# Mutational analysis of a minibinder against an HMA domain-containing protein

The target was an HMA domain-containing protein from Hyphomicrobiales.

Target sequence: MTVTLKIDGMHCGGCVRSVEKAVQAIDGVSNVSVSLEKAELTADVASADLIGALKGAVEDCGFDVTGASA

Starting minibinder sequence: SMEETEAVERSLRTLFLQVRQARAEGEEVSEEEIAHMAQRVIHVLLKFRPEADVRELRRALERAFREASEEAFEEARQVIRRIMNQ

Predicted structure:
Amino acid sequence: MTVTLKIDGMHCGGCVRSVEKAVQAIDGVSNVSVSLEKAELTADVASADLIGALKGAVEDCGFDVTGASA
Amino acid sequence: SMEETEAVERSLRTLFLQVRQARAEGEEVSEEEIAHMAQRVIHVLLKFRPEADVRELRRALERAFREASEEAFEEARQVIRRIMNQ
């Protein structure tokens, strides 16, 4: 299933790579795409149980998650 | 609270490990990127302690990311704990 997170605080290219690395490390997550322009991350998750892990990984990079949708 | 302190420390650890990995892969981490990473940790802390003086923390964080050493990491972590316990 594809999940979209709204992310606040990403202002540079290094921010995108930081988020990509953190999220790609999660088992069951694939097809990660981060858009600085849209302030969004999209990813395919093996289970809806992983949505919290996606949010946590983004927050651990120092950003705020302001929305999540599947 | 303990949960708030853990959140700040997780952001420090996440970014510290990313810098160490980048350097192990031969990537250059610029001074601008170091300053941005320090501000990201400070952002998390200021959500819980908006009046905190972060000048010492910023210096410790930039050192931690620049040196990528366990000693600099631990120093930054202790500064976080002092601020969060005030």
């Amino acid at each position: 299933m594809t999940v979209t997170l709204k992310i606040d605080g990403m202002h540079c290219g290094g921010c995108v790579r930081s988020v990509e690395k953190a999220v790609q490390a999660i088992d069951g997550v694939s097809n990660v795409s981060v858009s600085l322009e849209k302030a969004e991350l999209t990813a395919d998750v093996a289970s809806a149980d992983l949505i919290g892990a996606l949010k946590g990984a983004v927050e651990d990079c120092g950003f705020d998650v302001t929305g999540a949708s599947a | 609270s303990m949960e708030e302190t853990e959140a700040v420390e997780r952001s420090l650890r996440t970014l510290f490990l990313q810098v160490r990995q980048a350097r192990a892969e031969g990537e250059e981490v610029s001074e601008e990127e170091i300053a941005h990473m320090a501000q990201r940790v400070i952002h998390v802390l200021l959500k819980f302690r908006p009046e905190a003086d972060v000048r010492e923390l910023r210096r410790a964080l930039e050192r931690a990311f620049r040196e990528a050493s366990e000693e600099a990491f631990e120093e930054a972590r202790q500064v976080i704990r002092r601020i969060m316990n005030q």

All structures and mutational effects described here came from computation, and none was measured in the laboratory.

## Polar contacts of the second helix

The first variant changed H to R at position 43, in the binder's second helix, where the histidine hydrogen-bonded to target D64. The mutation was predicted to weaken binding severely. No reliable binding mode emerged, which suggested that the longer arginine fitted poorly despite a charge complementary to aspartate.

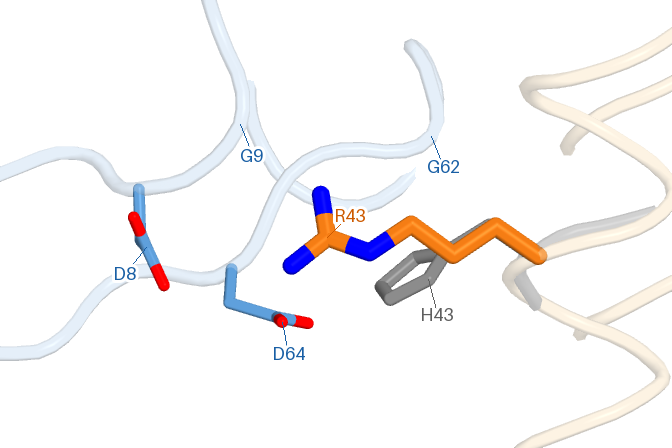
H to R at position 43, overlaid on the earlier pose, with the old side chain in gray, the new one in orange and target D8, G9, G62 and D64 in blue. In every panel, a dashed line is a polar contact in that particular model; the text goes by what most predictions agree on, which may be fewer bonds.

Mutating R to S at position 40 replaced a side chain that hydrogen-bonded to target S18 and the backbone of C61 while resting against F63. Predicted binding was greatly reduced, and the binder could not be placed with confidence. Serine was probably too short to span these sites.

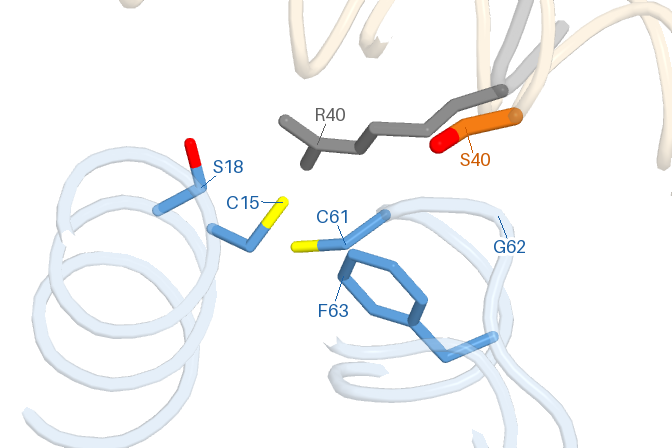
R to S at position 40, beside target C15, S18, C61, G62 and F63.

## Along the first helix

The mutation of E to Q at position 6 removed a charge from a residue with no persistent target contact. It was predicted to be neutral, and the starting design remained the current lead. The glutamine also stayed clear of the target, and binder H36 lost its packing against target C12 at no evident cost.

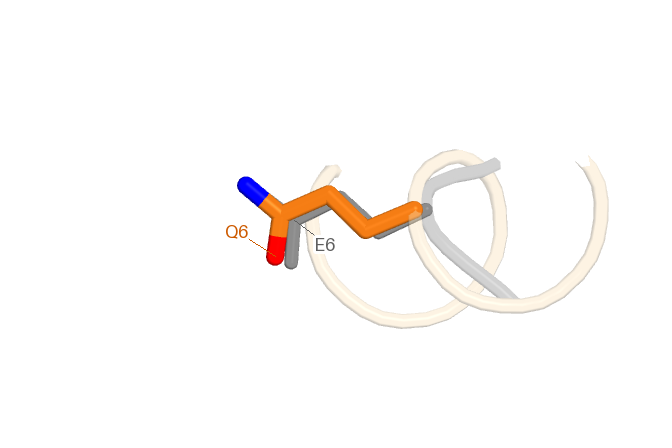
E to Q at position 6, with no target residue near enough to be drawn.

Binder L15 only grazed target S18 and C61. A variant with L to T at position 15 underperformed badly in silico and gave no dependable complex. Leucine may have contributed more than its light contact implied, perhaps by filling a nonpolar space or stabilizing the helix.

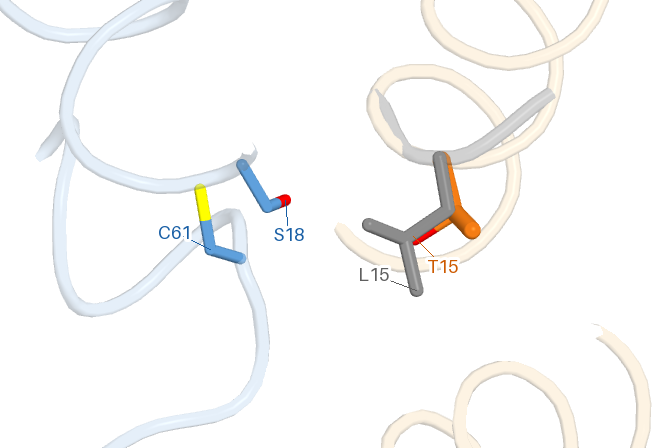
L to T at position 15, superimposed on the earlier pose near target S18 and C61.

Changing Q to L at position 18 replaced a glutamine that lay against target S18 and hydrogen-bonded to its side chain and backbone. This was predicted to diminish binding. Leucine packed against target S18 and K21, while binder E33 and R40 gained packing with target G14 and G62, respectively. The added contact apparently did not repay the lost hydrogen bonds.

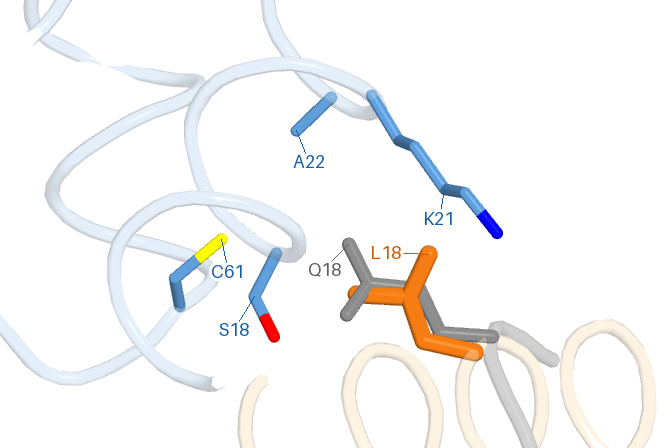
Q to L at position 18, with target S18, K21, A22 and C61.

Binder R10 lay along target D60 and formed a salt bridge with it. With R to L at position 10, predicted binding fell sharply, and the binder's placement became uncertain. A likely cause was that leucine left the target's carboxylate without a positive partner.

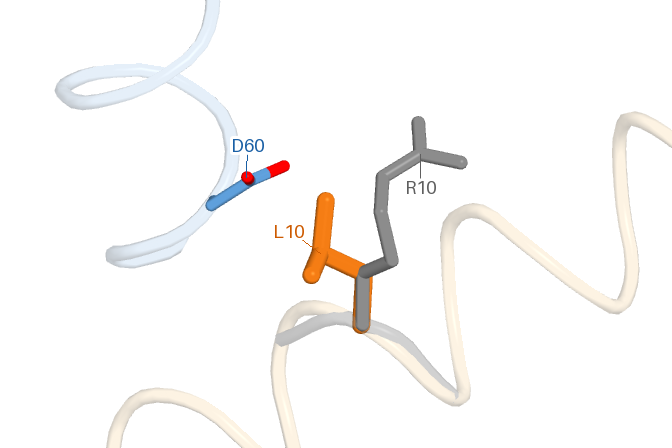
R to L at position 10, overlaid on the earlier pose beside target D60.

The next variant carried T to K at position 14, where threonine packed against target D60 and C61. It was predicted to be strongly deleterious and yielded no well-defined complex. Although lysine could in principle pair with D60, this site probably had room only for a compact side chain.

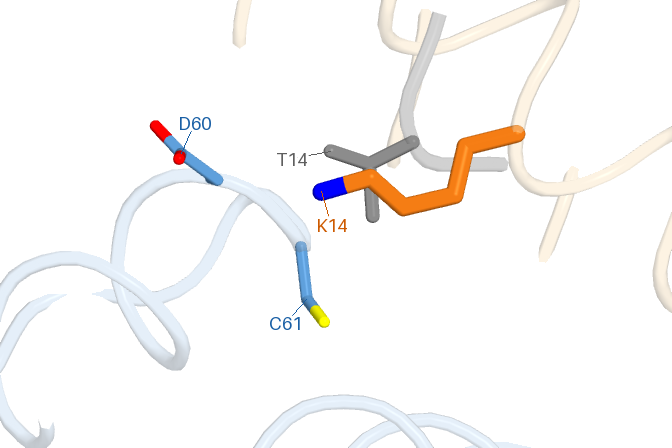
T to K at position 14, facing target D60 and C61.

## The periphery and the surface facing target residues 60 to 64

In the second helix, L to R at position 46 altered a residue that made no sustained contact with the target. Predicted binding was improved, and this variant became the current lead. Arginine did not engage the target either, although binder H43 gained packing against target D64 and binder H36 lost its contact with target C12. These shifts did not clearly explain the gain, which may have been indirect.

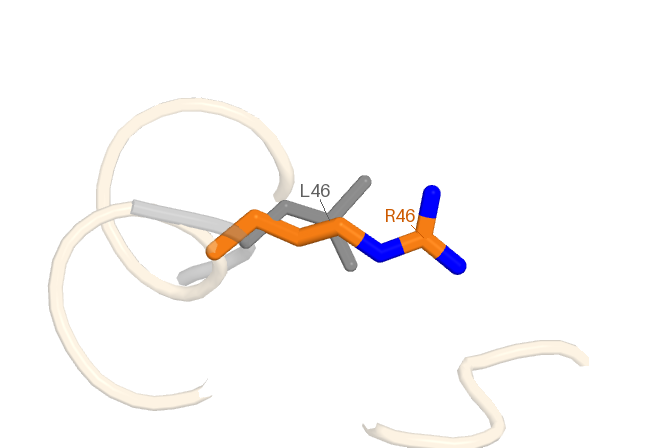
L to R at position 46, with no target residue within drawing range.

Binder S11, in the first helix, only brushed target D60. Mutating S to V at position 11 was predicted to strengthen binding, and V11 joined R46 in the current lead. Valine packed against target D60 and G62, while binder H43 lost its packing against target D64. The small, branched side chain plausibly filled space that serine had left open beside the target glycine.

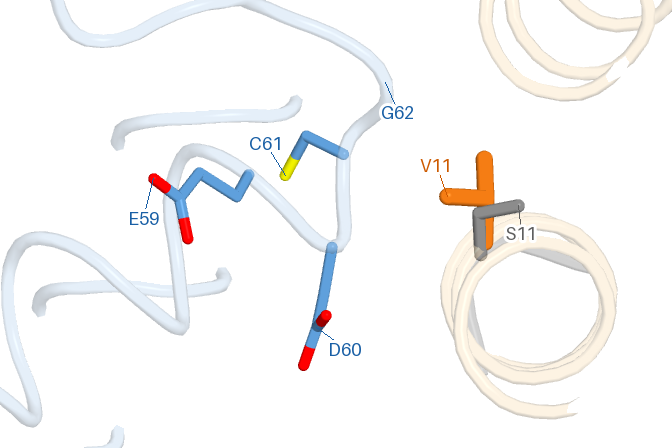
S to V at position 11, next to target E59, D60, C61 and G62.

One variant combined L to Q at position 17, which had no stable target contact, with H to R at position 43, the hydrogen-bond partner of target D64. It underperformed the current lead in silico. Binder Q17 remained out of contact, whereas R43 formed salt bridges with target D8 and D64 and a hydrogen bond to the G62 backbone. These seemingly favorable contacts did not account for the decline, and the mutations' effects could not be separated.

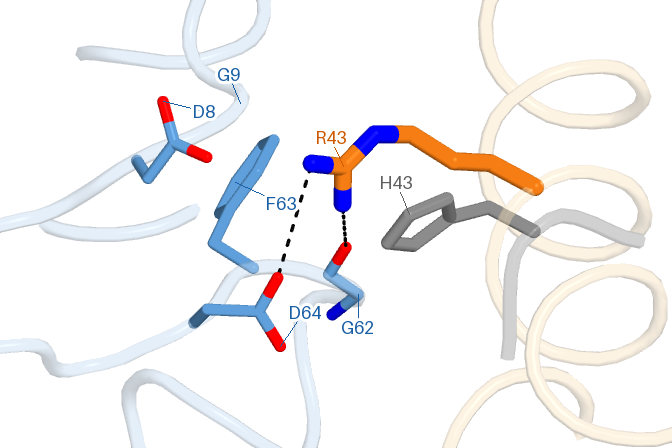
H to R at position 43, among target D8, G9, G62, F63 and D64.

Another paired L to F at position 15 with H to S at position 43, changing the light contact with target S18 and C61 and the hydrogen bond to target D64. The pair was predicted to diminish binding greatly, and no convincing arrangement of the complex was found. Crowding by phenylalanine, the short reach of serine, or both could have been responsible.

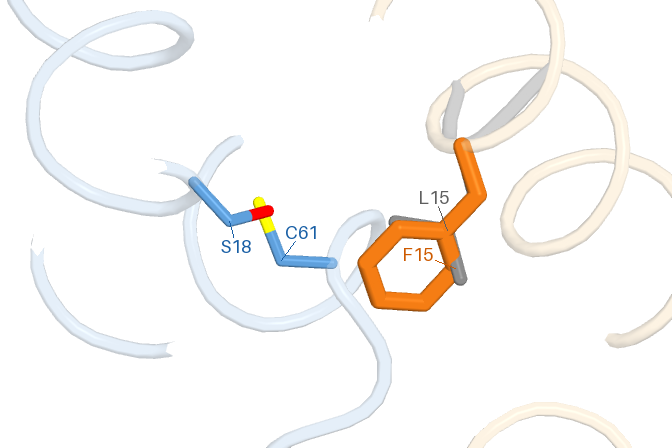
L to F at position 15, laid onto the earlier pose with target S18 and C61.

The mutation of V to A at position 11 trimmed the side chain that packed against target D60 and G62. Predicted binding was markedly reduced. Alanine kept only a glancing contact with D60, supporting the inference that valine's bulk was needed to reach this surface.

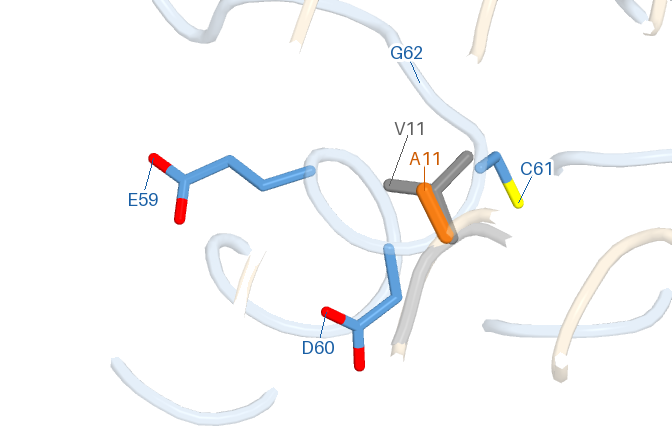
V to A at position 11, opposite target E59, D60, C61 and G62.

R to Q at position 40 was then combined with H to L at position 43. The arginine had engaged target S18, C61 and F63, and the histidine target D64. This variant underperformed by a wide margin in silico, with no trustworthy placement on the target. Glutamine lacks arginine's reach and charge, and leucine's side chain cannot hydrogen-bond, so either mutation may have disrupted the polar contacts.

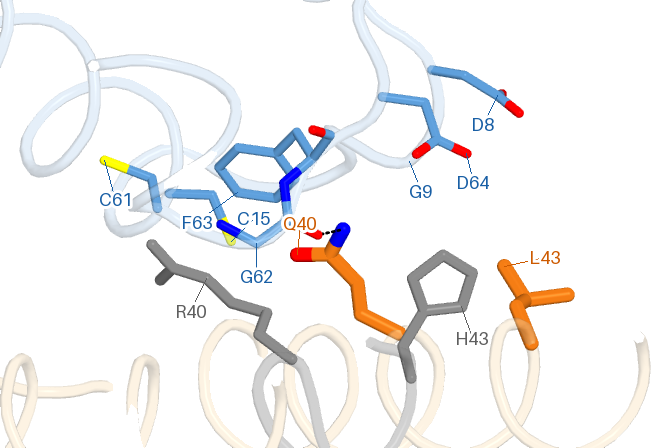
R to Q at position 40 and H to L at position 43, with target D8, G9, C15, C61, G62, F63 and D64.

In the first helix, R to H at position 10 and V to K at position 11 together altered the salt bridge to target D60 and the packing against D60 and G62. The combination was predicted to be highly deleterious and left the binding mode unresolved. Histidine, shorter and mostly uncharged, was probably a poor substitute for arginine, and lysine may have been too long for the valine site.

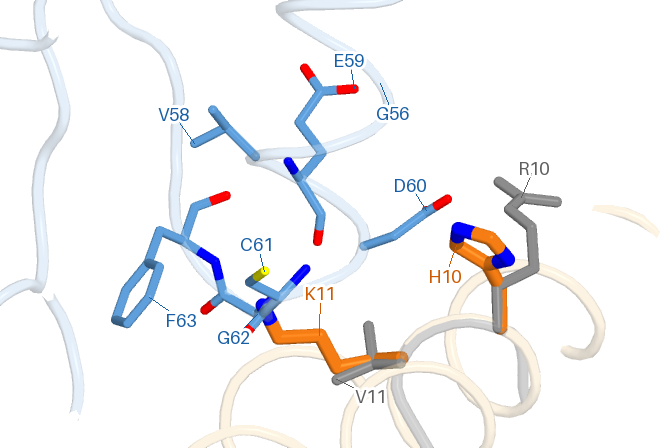
R to H at position 10 and V to K at position 11, overlaid on the earlier pose with target G56, V58, E59, D60, C61, G62 and F63.

## The second helix between target C12 and D64

H to D at position 36 was introduced together with E to H at position 51. In the current lead, binder H36 rested against target C12, while the binder's loop residue E51 had no lasting target contact. The pair was predicted to boost binding, and both mutations were carried forward. D36 still packed against C12, and H51 stayed off the target, so the contacts revealed neither the reason for the gain nor which mutation produced it.

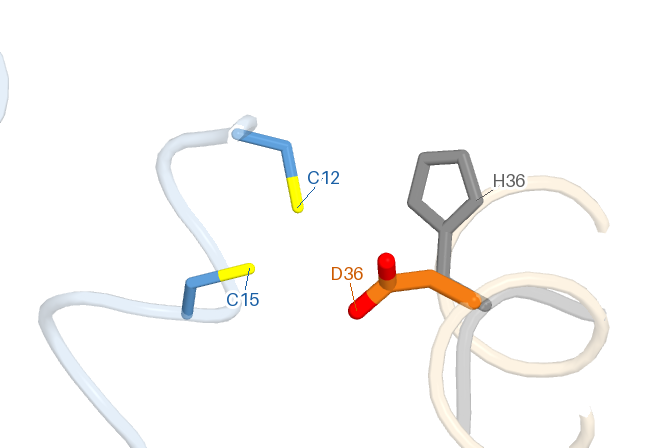
H to D at position 36, near target C12 and C15.

The following variant joined R to S at position 40 with K to H at position 47, replacing the partner of target S18, C61 and F63 and the lysine that formed a salt bridge with target D64. Predicted binding dropped steeply, and the complex could not be modelled reliably. Serine at position 40 had behaved similarly alone and may have sufficed here, leaving the effect at position 47 unknown.

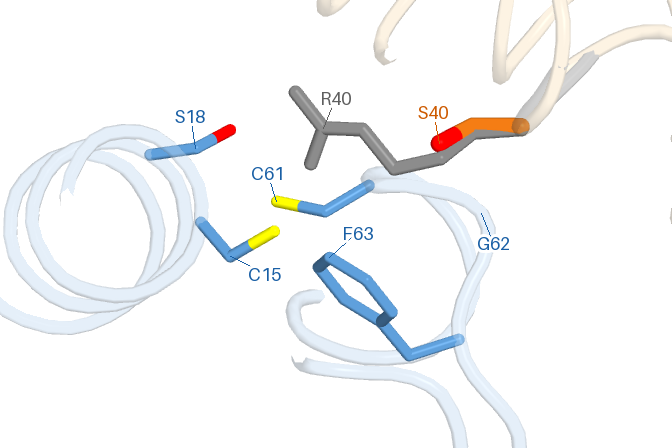
R to S at position 40, superimposed on the earlier pose with target C15, S18, C61, G62 and F63.

H to R at position 43 was also examined alone in the current lead, where histidine still hydrogen-bonded to target D64. Again it was predicted to weaken binding. The arginine merely skimmed target G9 and H11. Its inconsistent placement across variants suggested that the shorter, more rigid histidine suited this site better.

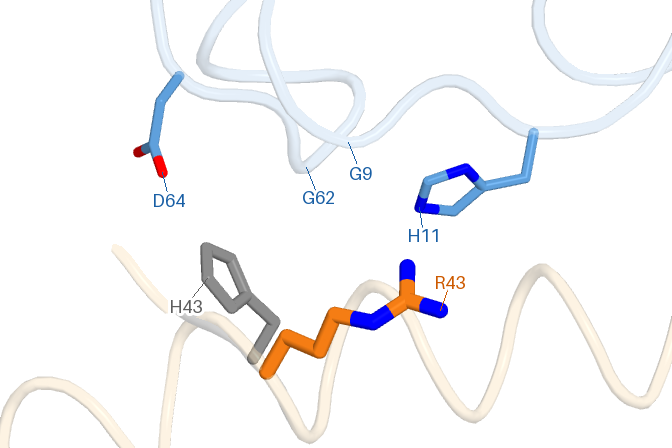
H to R at position 43, beside target G9, H11, G62 and D64.

## The first helix opposite target S18 and D60

Mutating Q to S at position 18 shortened the binder residue that packed against and hydrogen-bonded to target S18. Predicted binding was much reduced. The new serine made no consistent target contact, and binder R40 also lost its hydrogen bond to target S18. Taken with the leucine variant, this implied that the position needed both length and polarity.

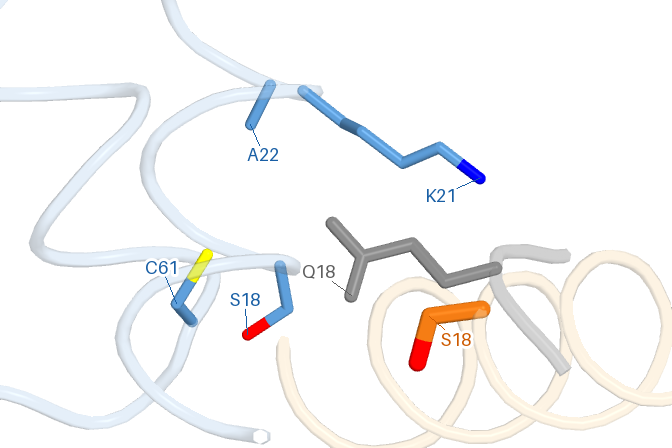
Q to S at binder position 18, with target S18, K21, A22 and C61.

V to R at position 11 put a long, charged side chain where valine had packed against target D60 and G62. The variant heavily underperformed the current lead in silico and had no credible bound orientation. Despite the acidic target residues nearby, fit appeared to matter more here than charge.

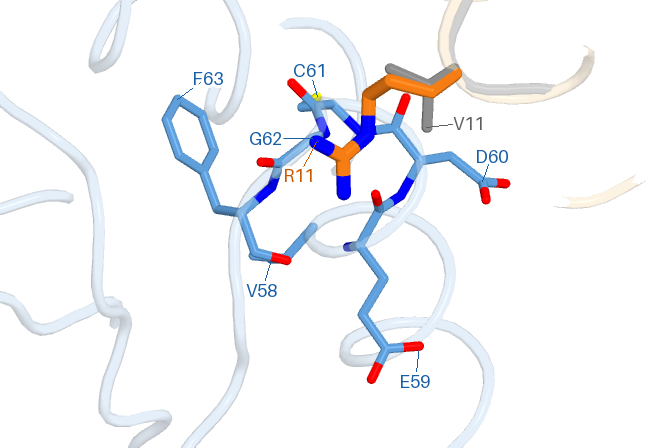
V to R at position 11, overlaid on the earlier pose with target V58, E59, D60, C61, G62 and F63.

## The interface as a whole

The best design carried S to V at position 11, H to D at position 36, L to R at position 46 and E to H at position 51. Its interface was modelled with confidence, and its predicted binding was greatly improved over the start.

Final sequence: SMEETEAVERVLRTLFLQVRQARAEGEEVSEEEIADMAQRVIHVLRKFRPHADVRELRRALERAFREASEEAFEEARQVIRRIMNQ

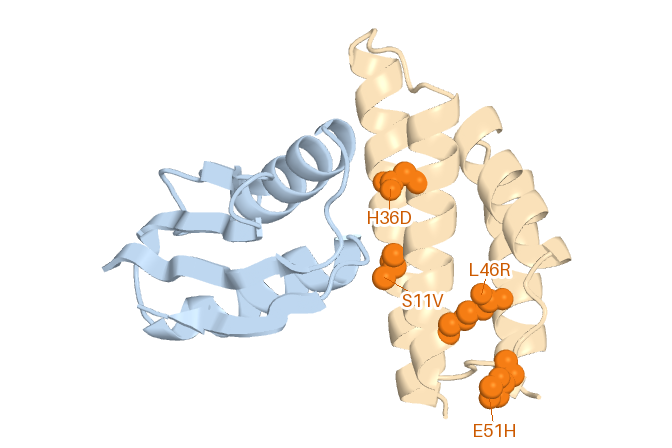
The final complex, with the target in pale blue, the binder in pale orange and the side chains that differ from the start as orange spheres.

The predictions favored a binder that covered target residues D60 to D64 and hydrogen-bonded to target S18. On the first helix, this meant an arginine at position 10 to pair with target D60, a compact nonpolar valine at 11 against D60 and G62, a small threonine at 14 against D60, a leucine at 15 against C61, and a glutamine at 18 long enough to hydrogen-bond to S18.

On the second helix, they favored R40 to span target S18, C61 and F63, and H43 to hydrogen-bond to target D64. Binder D36, V44 and K47 met target C12, G62 and D64, respectively, and binder loop residue E27 paired with target K21, although none of these was tested in isolation. Away from the contacts, arginine was preferred to leucine at position 46.

The predictions argued against shortening binder R10, V11, Q18 or R40, replacing L15 with threonine, or trading the hydrogen bonds of Q18 for nonpolar packing. They also disfavored long, positively charged side chains at positions 11, 14 and 43, even though each faced an acidic residue of the target.